# Mutating a minibinder against a ketosteroid isomerase-related protein

The target is a ketosteroid isomerase-related protein from Blastochloris viridis.

Target sequence: MDRSDVTQIILEAYDSRWRGDLEAALACFHPEVRISSLGDPEVVPFAGRYNGLDGLKVYLDRLGAWAQPVGPTLQDLIVDGTRAVVRWTMPVRSGRATEPAKLQFIDVVSLDHDLIVAVDQFLDTAAAARLFQDGGEGGGTRAVA

Starting binder sequence: MEDVAYIRLVYSRFDPNGVYLYLTDKDDNNVFYYGRVPVKDSREKVKELKKEYPNAEPDPDDFKEILKDE

Co-folded model of the target and the binder:
């Protein structure tokens, strides 16, 4: 795989889910994909480990509960062989903030051939804790994060 | 220092009429993701990008079929 092949898969996976095309997004993932999102689930509702395509769907549903209708954006993409680092932001619902709130994520993505087999996700958990503690609930938008 | 050098294009895996455009430096490191457009709009998107990044050149291999009609 060259750099453009990895770039294609990453852009397809993330853009498709952000556009709400879940079928296209899931097609970019290995059936045994592992998702790890760093954090305490008592504080960051989507933190934890998720296995397989069913696990990925659970993760996306949990994360999407906090997303604003105006969707996430890609900020940076670094590709090295069959690994990639994806930096992206998600506008989140915040009932108490005086300005729009955003969460920034770093995803370390591993590919096996043309499928994403692992995602290790990191975020500002202190910012997330403040946002979810103050807001409490997901806010009702069904956007895909 | 390092600036945008190329406009790259990859096709959607699932829509033969959809393309993703992104920007790279001269060593093909990704600098900025621009977005997805219909393939018929890619020429106009390149013109828009070159206004903002005058030194950026569409990759000749990526744009081979698109630029043939010029």
């Amino acid at each position: 795989m060259d750099r453009s092949d990895v770039t294609q898969i990453i852009l397809e996976a993330y853009d498709s889910r952000w556009r709400g095309d879940l079928e296209a997004a899931l097609a970019c993932f290995h059936p045994e994909v592992r998702i790890s999102s760093l954090g305490d689930p008592e504080v960051v509702p989507f933190a934890g480990r998720y296995n397989g395509l069913d696990g990925l769907k659970v993760y996306l549903d949990r994360l999407g509960a906090w997303a604003q209708p105006v969707g996430p954006t890609l900020q940076d993409l670094i590709v090295d062989g069959t690994r990639a680092v994806v930096r992206w932001t998600m506008p989140v619902r915040s009932g108490r903030a005086t300005e729009p709130a955003k969460l920034q994520f770093i995803d370390v993505v591993s590919l096996d051939h043309d499928l994403i087999v692992a995602v290790d996700q990191f975020l500002d958990t202190a910012a997330a804790a403040r946002l979810f503690q103050d807001g409490g609930e997901g806010g009702g938008t069904r956007a895909v994060a | 220092m390092e600036d945008v050098a190329y406009i790259r294009l990859v096709y959607s895996r699932f829509d033969p009429n959809g393309v993703y455009l992104y920007l790279t430096d001269k060593d093909d490191n990704n600098v900025f993701y621009y977005g997805r457009v219909p393939v018929k709009d890619s020429r106009e998107k390149v013109k828009e990008l070159k206004k903002e990044y005058p030194n950026a050149e569409p990759d000749p291999d990526d744009f081979k079929e698109i630029l043939k009609d010029e």

All structures and binding effects described here come from computation rather than measurement.

## V10F

Problem: Binder Val10, on the first strand, rests against target Gln8. What happens when it becomes phenylalanine?

Solution: The mutation is predicted to be beneficial, and this variant becomes the baseline. Phe10 still meets target Gln8 and also reaches Leu11, probably covering nonpolar surface beyond valine's reach. Elsewhere, binder Arg13 gains a salt bridge to target Glu12, and binder Tyr22 hydrogen-bonds to target Gln8 in place of the binder's Tyr11 backbone.

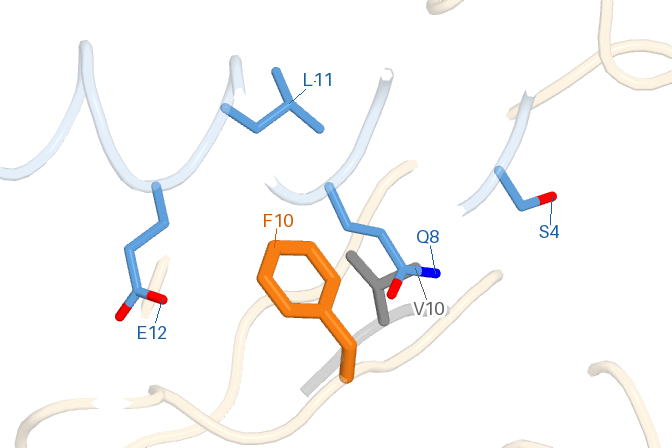
V10F near target Gln8 and Leu11, with the old side chain gray, the new one orange and target residues blue. These views use one predicted model apiece and draw its polar contacts as dashes; the description keeps to bonds found in a majority of the models.

## Y20N

Problem: On the binder's second strand, Tyr20 lies against target Glu12 and Asp15, hydrogen-bonding to the latter. How does the smaller asparagine compare?

Solution: By the model, this variant is less likely to bind. Asn20 hydrogen-bonds to target Glu12 but loses the ring's packing, and binder Tyr34 lets go of target Leu11 and Asp15. A polar group alone apparently cannot replace the broad ring.

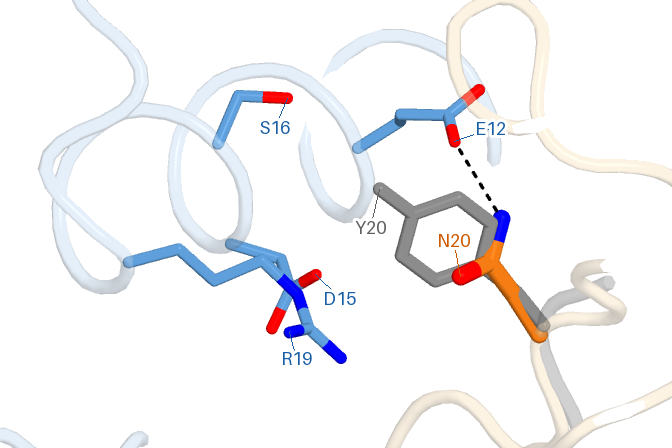
Y20N with target Glu12, Asp15, Ser16 and Arg19.

## R13H

Problem: Binder loop residue Arg13 holds target Glu12 through a salt bridge and a backbone hydrogen bond. What does histidine do here?

Solution: The modelled interface deteriorates sharply. The binder shifts, His13 makes a backbone hydrogen bond to target Asp15 instead, and binder Ser12 and Phe14 lose contact with target Glu12. Short and mostly uncharged, histidine probably cannot anchor this loop on an acidic surface.

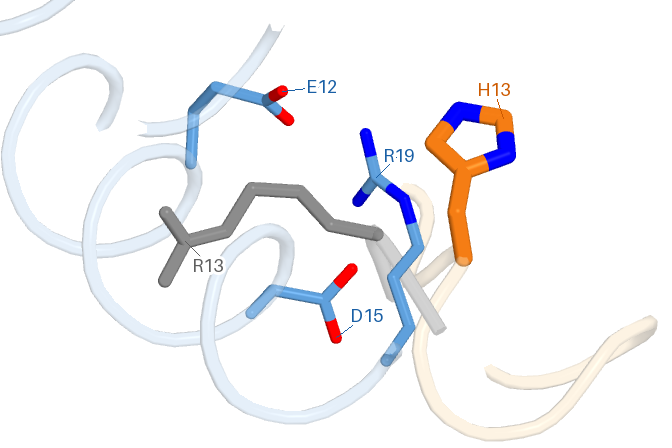
R13H with target Glu12, Asp15 and Arg19, the old binder overlaid on the new pose.

## R36W

Problem: Arg36, on the binder's third strand, leans on target Arg19, bringing positive charges close together. What follows from substituting tryptophan?

Solution: R36W is predicted to impair binding. Trp36 still lies against target Arg19, without the repulsion, but binder Tyr34 loses its hydrogen bond to target Asp15. The bulky double ring may disturb its neighbors.

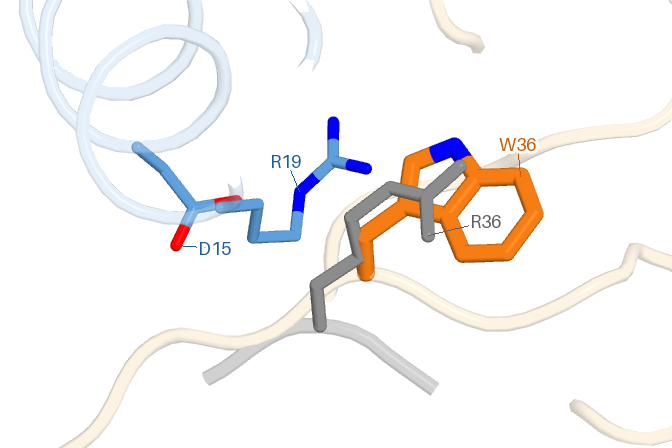
R36W beside target Asp15 and Arg19.

## F10V, F14S, Y34P and K45E

Problem: Binder Phe10 touches target Gln8 and Leu11, while loop residue Phe14 covers target Glu12, Ala24, Ala27 and Cys28. Binder Tyr34, on the third strand, meets target Leu11, Asp15 and Trp18, and helical Lys45 has no lasting contact. How do these mutations fare together?

Solution: The combination is predicted to be deleterious, and the binder shifts. Val10 gives up target Leu11, Ser14 hydrogen-bonds to target Glu12 but packs only against Ala24, and neither Pro34 nor Glu45 engages the target. Undoing V10F plausibly contributes, and proline tends to disrupt strands, but the blame cannot be apportioned.

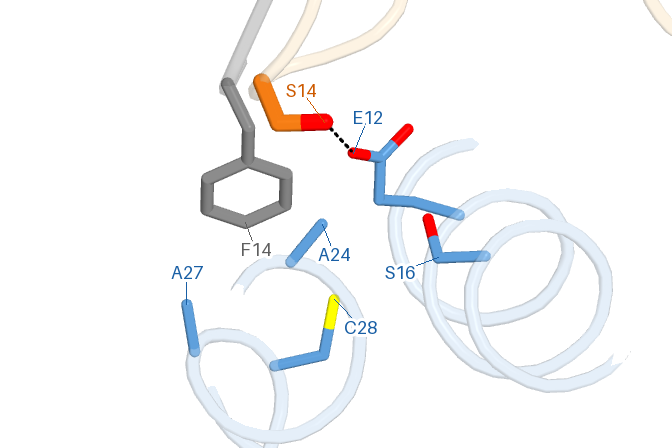
F14S with target Glu12, Ala24, Ala27 and Cys28.

## Y20R

Problem: Binder Tyr20 sits against the target's acidic Glu12 and Asp15. How does a positively charged arginine fare there?

Solution: This variant is far less likely to bind, by the model, which finds no reliable placement for it. With no contacts to inspect, the cause is uncertain. Arginine lacks the aromatic ring, and nearby target Arg19 might repel it.

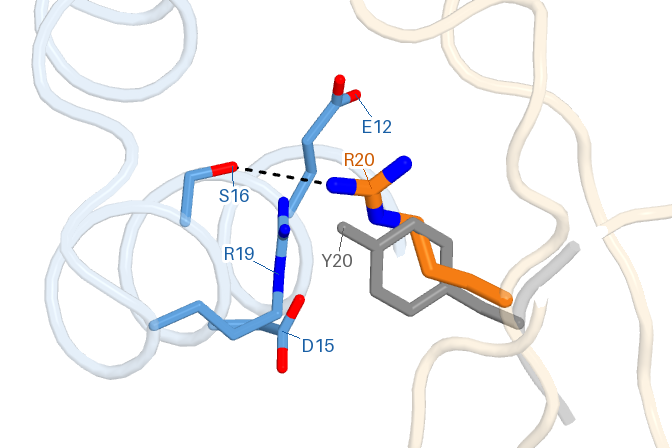
Y20R with target Glu12, Asp15, Ser16 and Arg19.

## F14W

Problem: Binder Phe14 covers target Glu12, Ala24, Ala27 and Cys28. What is the effect of a larger ring?

Solution: The modelled interface deteriorates. Trp14 keeps target Glu12 and Ala24 but no longer reaches Ala27 or Cys28. Tryptophan may be too large to settle among these small helical residues.

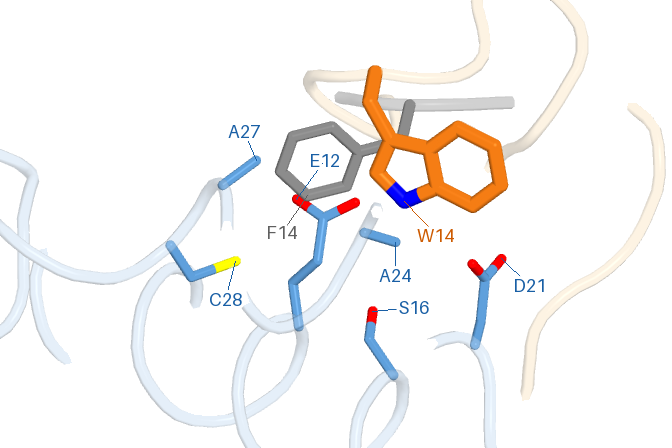
F14W near target Glu12, Ala24, Ala27 and Cys28.

## F10R, Y20H, D28T and R36E

Problem: Binder Phe10 contacts target Gln8 and Leu11, and binder Tyr20 contacts target Glu12 and Asp15. The binder's loop residue Asp28 grazes target Arg3 and Ser4, and its Arg36 adjoins target Arg19. What comes of changing them all?

Solution: The set is predicted to be strongly deleterious, leaving no dependable binding arrangement. Replacing Phe10 and Tyr20 together may outweigh any attraction between binder Glu36 and target Arg19, though no mutation is isolated here.

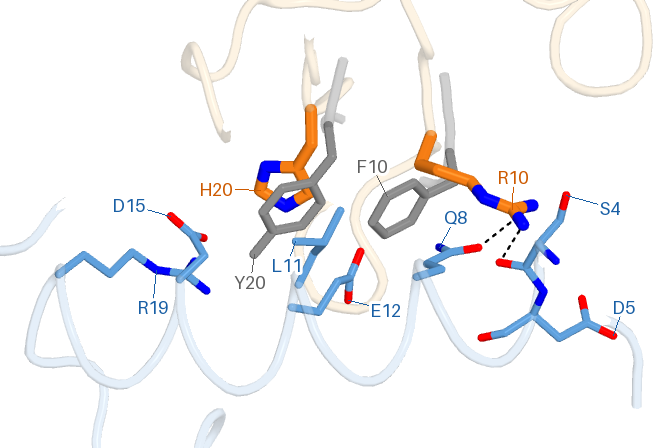
F10R and Y20H near target Gln8, Leu11, Glu12 and Asp15.

## N30V

Problem: In the baseline, binder loop residue Asn30 makes no persistent contact with the target. Does valine change anything?

Solution: N30V is predicted to improve binding and joins V10F in the baseline. Val30 brushes target Thr7, Leu74 and Leu77, a largely nonpolar patch that probably suits it better than an amide. Binder Tyr33 takes over from Tyr34 at target Leu11 and Asp15, and the binder's Asp27 gains a backbone hydrogen bond to target Arg3, so the benefit may be partly indirect.

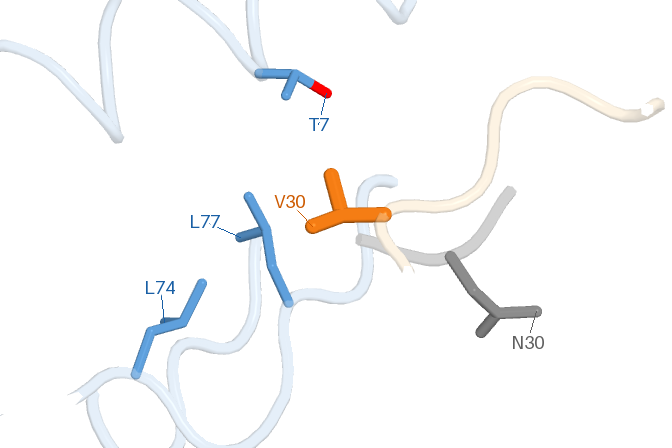
N30V with target Thr7, Leu74 and Leu77.

## M1Q, V4A, G18M and E52L

Problem: The binder's Met1 and Val4 lie near its N-terminus, Gly18 on its second strand and Glu52 in its helix. None stays in touch with the target. What does mutating them together do?

Solution: The model rates this variant more likely to bind, so all four mutations enter the baseline. The new residues also stay clear of the target, and contacts do not explain the gain. An effect on the binder's own fold is possible, but no single mutation can be credited.

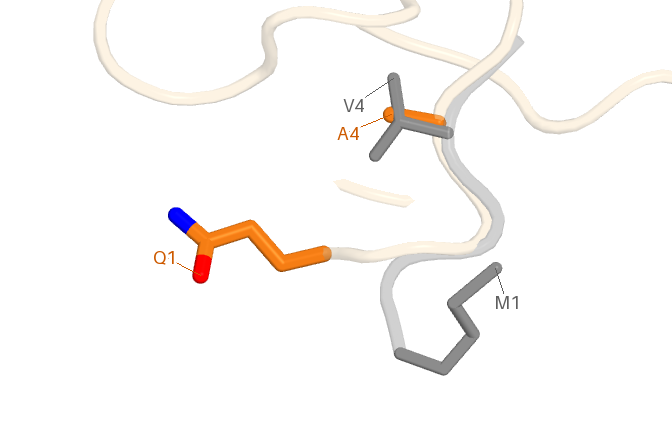
M1Q and V4A, with the old binder overlaid on the new pose and no target residue near enough to draw.

## D28F

Problem: Binder Asp28 now hydrogen-bonds to target Ser4. What if it becomes phenylalanine?

Solution: The mutation is predicted to be neutral, and the baseline stands. Phe28 loses the hydrogen bond and only skims target Arg3 and Ser4. That bond seems dispensable, and this polar spot offers a ring little to cover.

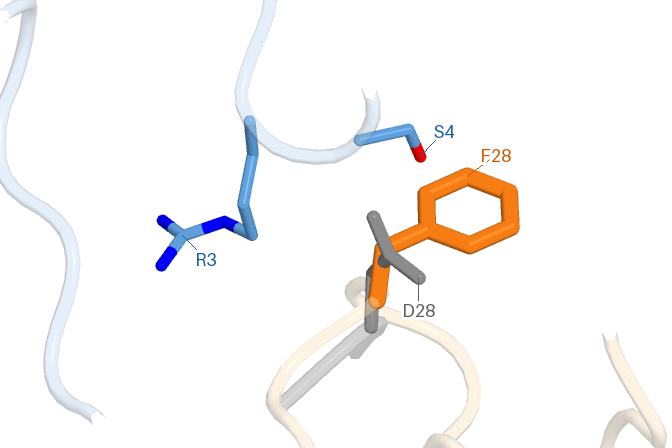
D28F beside target Arg3 and Ser4.

## K47E

Problem: Lys47, in the binder's helix, has no stable contact with the target. Does reversing its charge matter?

Solution: Predicted binding is essentially unchanged, so Lys47 stays. Glu47 is likewise out of contact, presumably too distant for its charge to count.

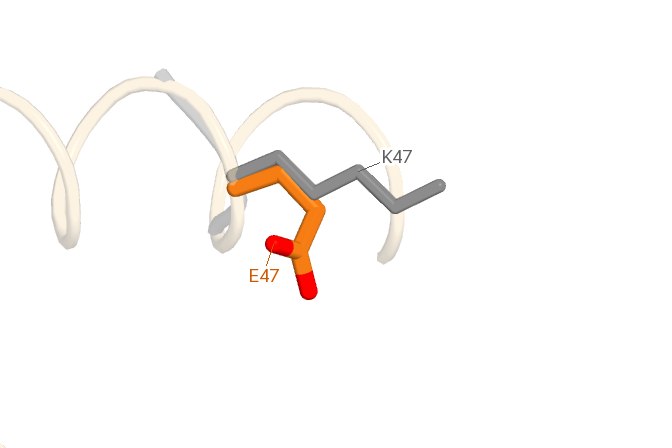
K47E, with no target residue near enough to draw.

## R36F

Problem: Binder Arg36 still rests on the like-charged target Arg19. How does phenylalanine behave in its place?

Solution: The modelled interface is about as good as before, and Arg36 is kept. Phe36 lies against target Arg19, to which binder Tyr20 gains a hydrogen bond, while binder Asp27 loses its bond to target Arg3. Phenylalanine may fit more easily than tryptophan, although the baselines differ. Neither ring suggests that the repulsion costs much.

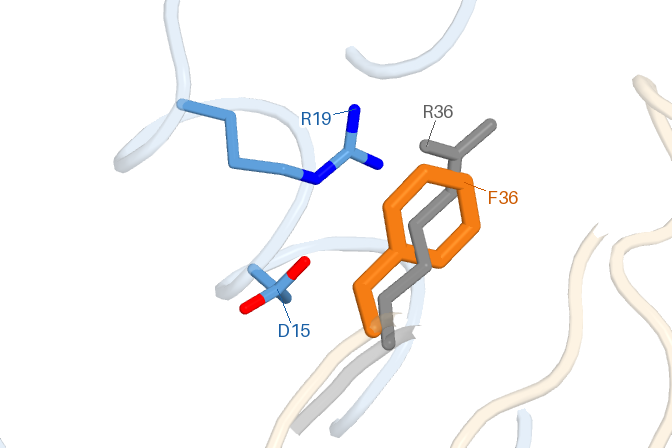
R36F beside target Asp15 and Arg19.

## F14V

Problem: Binder Phe14 continues to span target Glu12, Ala24, Ala27 and Cys28. What happens with the smaller valine?

Solution: F14V is predicted to be neutral and is not carried forward. Val14 touches only target Ala24, while binder Phe10 and Arg13 pack against target Glu12, and Arg13 moves its salt bridge from there to target Asp114. These adjustments may compensate. Since valine also misses target Ala27 and Cys28, tryptophan's penalty more likely reflects bulk than lost contacts.

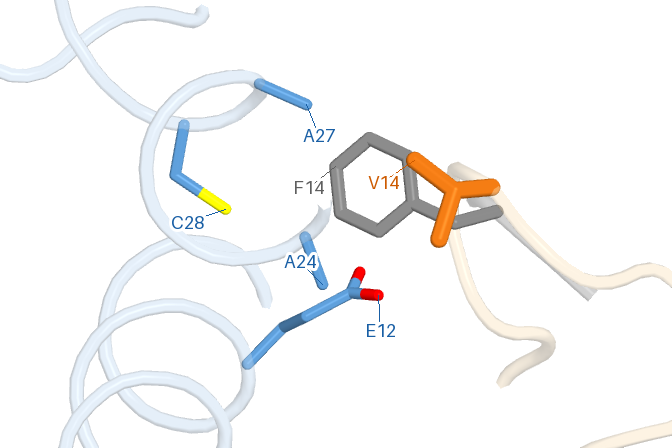
F14V with target Glu12, Ala24, Ala27 and Cys28.

## S12G

Problem: Binder loop residue Ser12 hydrogen-bonds to target Glu12. What does removing its side chain do?

Solution: By the model, binding is about equally likely, so Ser12 remains. Gly12 scarcely meets target Glu12, and binder Phe14 and Tyr20 also lose interactions with it. Binder Arg13 may make up the difference by packing against target Glu12 and Cys28 and pairing with Asp114.

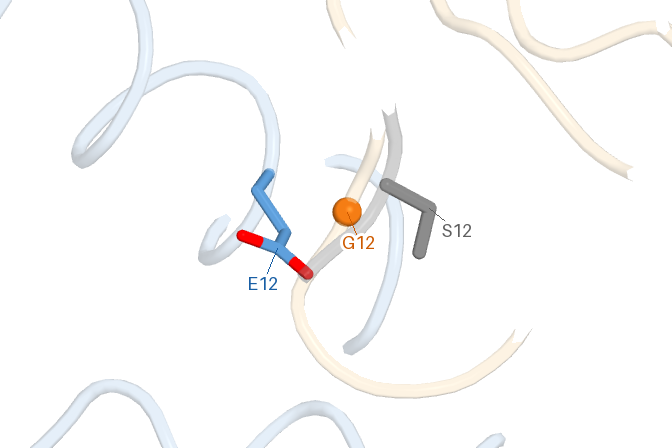
S12G beside target Glu12.

## R8Y

Problem: Arg8, on the binder's first strand, hydrogen-bonds to target Ser4. How does tyrosine compare?

Solution: R8Y is predicted to impair binding and is set aside. Tyr8 only brushes target Ser4, and binder Asp28 loses its own hydrogen bond to that serine. A rigid ring probably cannot place its polar group as the flexible arginine does.

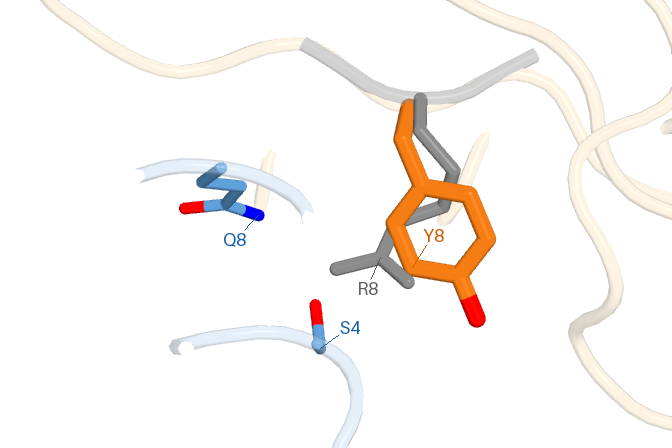
R8Y with target Ser4 and Gln8.

## D28G

Problem: Binder Asp28 is hydrogen-bonded to target Ser4 in the baseline. What results from trimming it to glycine?

Solution: The predicted effect is neutral, leaving the baseline as it is. Gly28 makes only glancing contact with target Arg3. As with phenylalanine, the aspartate's hydrogen bond appears expendable.

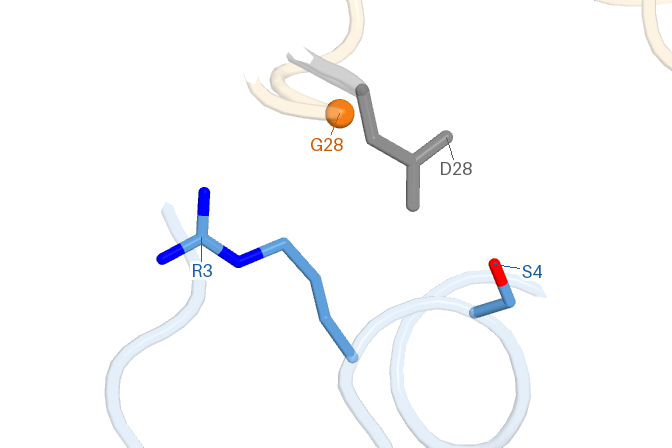
D28G beside target Arg3 and Ser4.

## The final design and what the target favors

The best design carries M1Q, V4A, V10F, G18M, N30V and E52L. The model places it confidently and rates it far more likely to bind than the starting design.

Final binder sequence: QEDAAYIRLFYSRFDPNMVYLYLTDKDDNVVFYYGRVPVKDSREKVKELKKLYPNAEPDPDDFKEILKDE

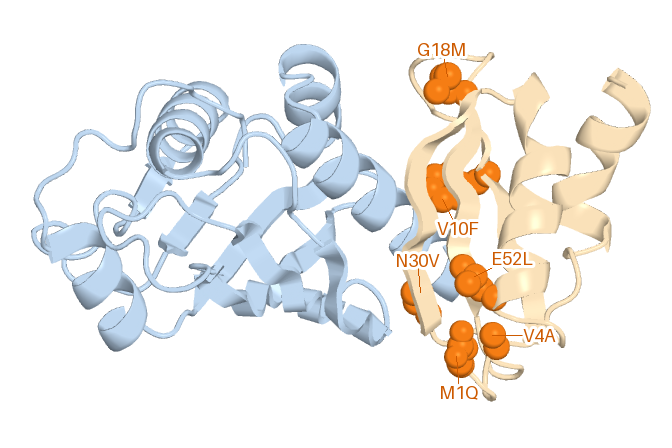
The final complex, with the target pale blue, the binder pale orange and mutated side chains as orange spheres.

The predictions favor a binder that covers the target's first helix with aromatic side chains: Phe10 over target Gln8 and Leu11, and Tyr20 over target Glu12 and Asp15. Binder Tyr22 and Tyr33 add packing and hydrogen bonds along that helix, though neither was mutated. Long, positively charged residues are favored at binder position 13, by target Glu12 and Asp114, and at position 8, by target Ser4. A small nonpolar residue suits binder position 30, next to target Leu77.

There is more freedom at binder positions 12, 28 and 47, while position 14 accepts phenylalanine or valine, and position 36 arginine or phenylalanine. The predictions argue against tryptophan at 14 or 36 and tyrosine at 8, and against asparagine at 20. They weigh most heavily against histidine at 13 and arginine at 20, even though the target surface there is acidic.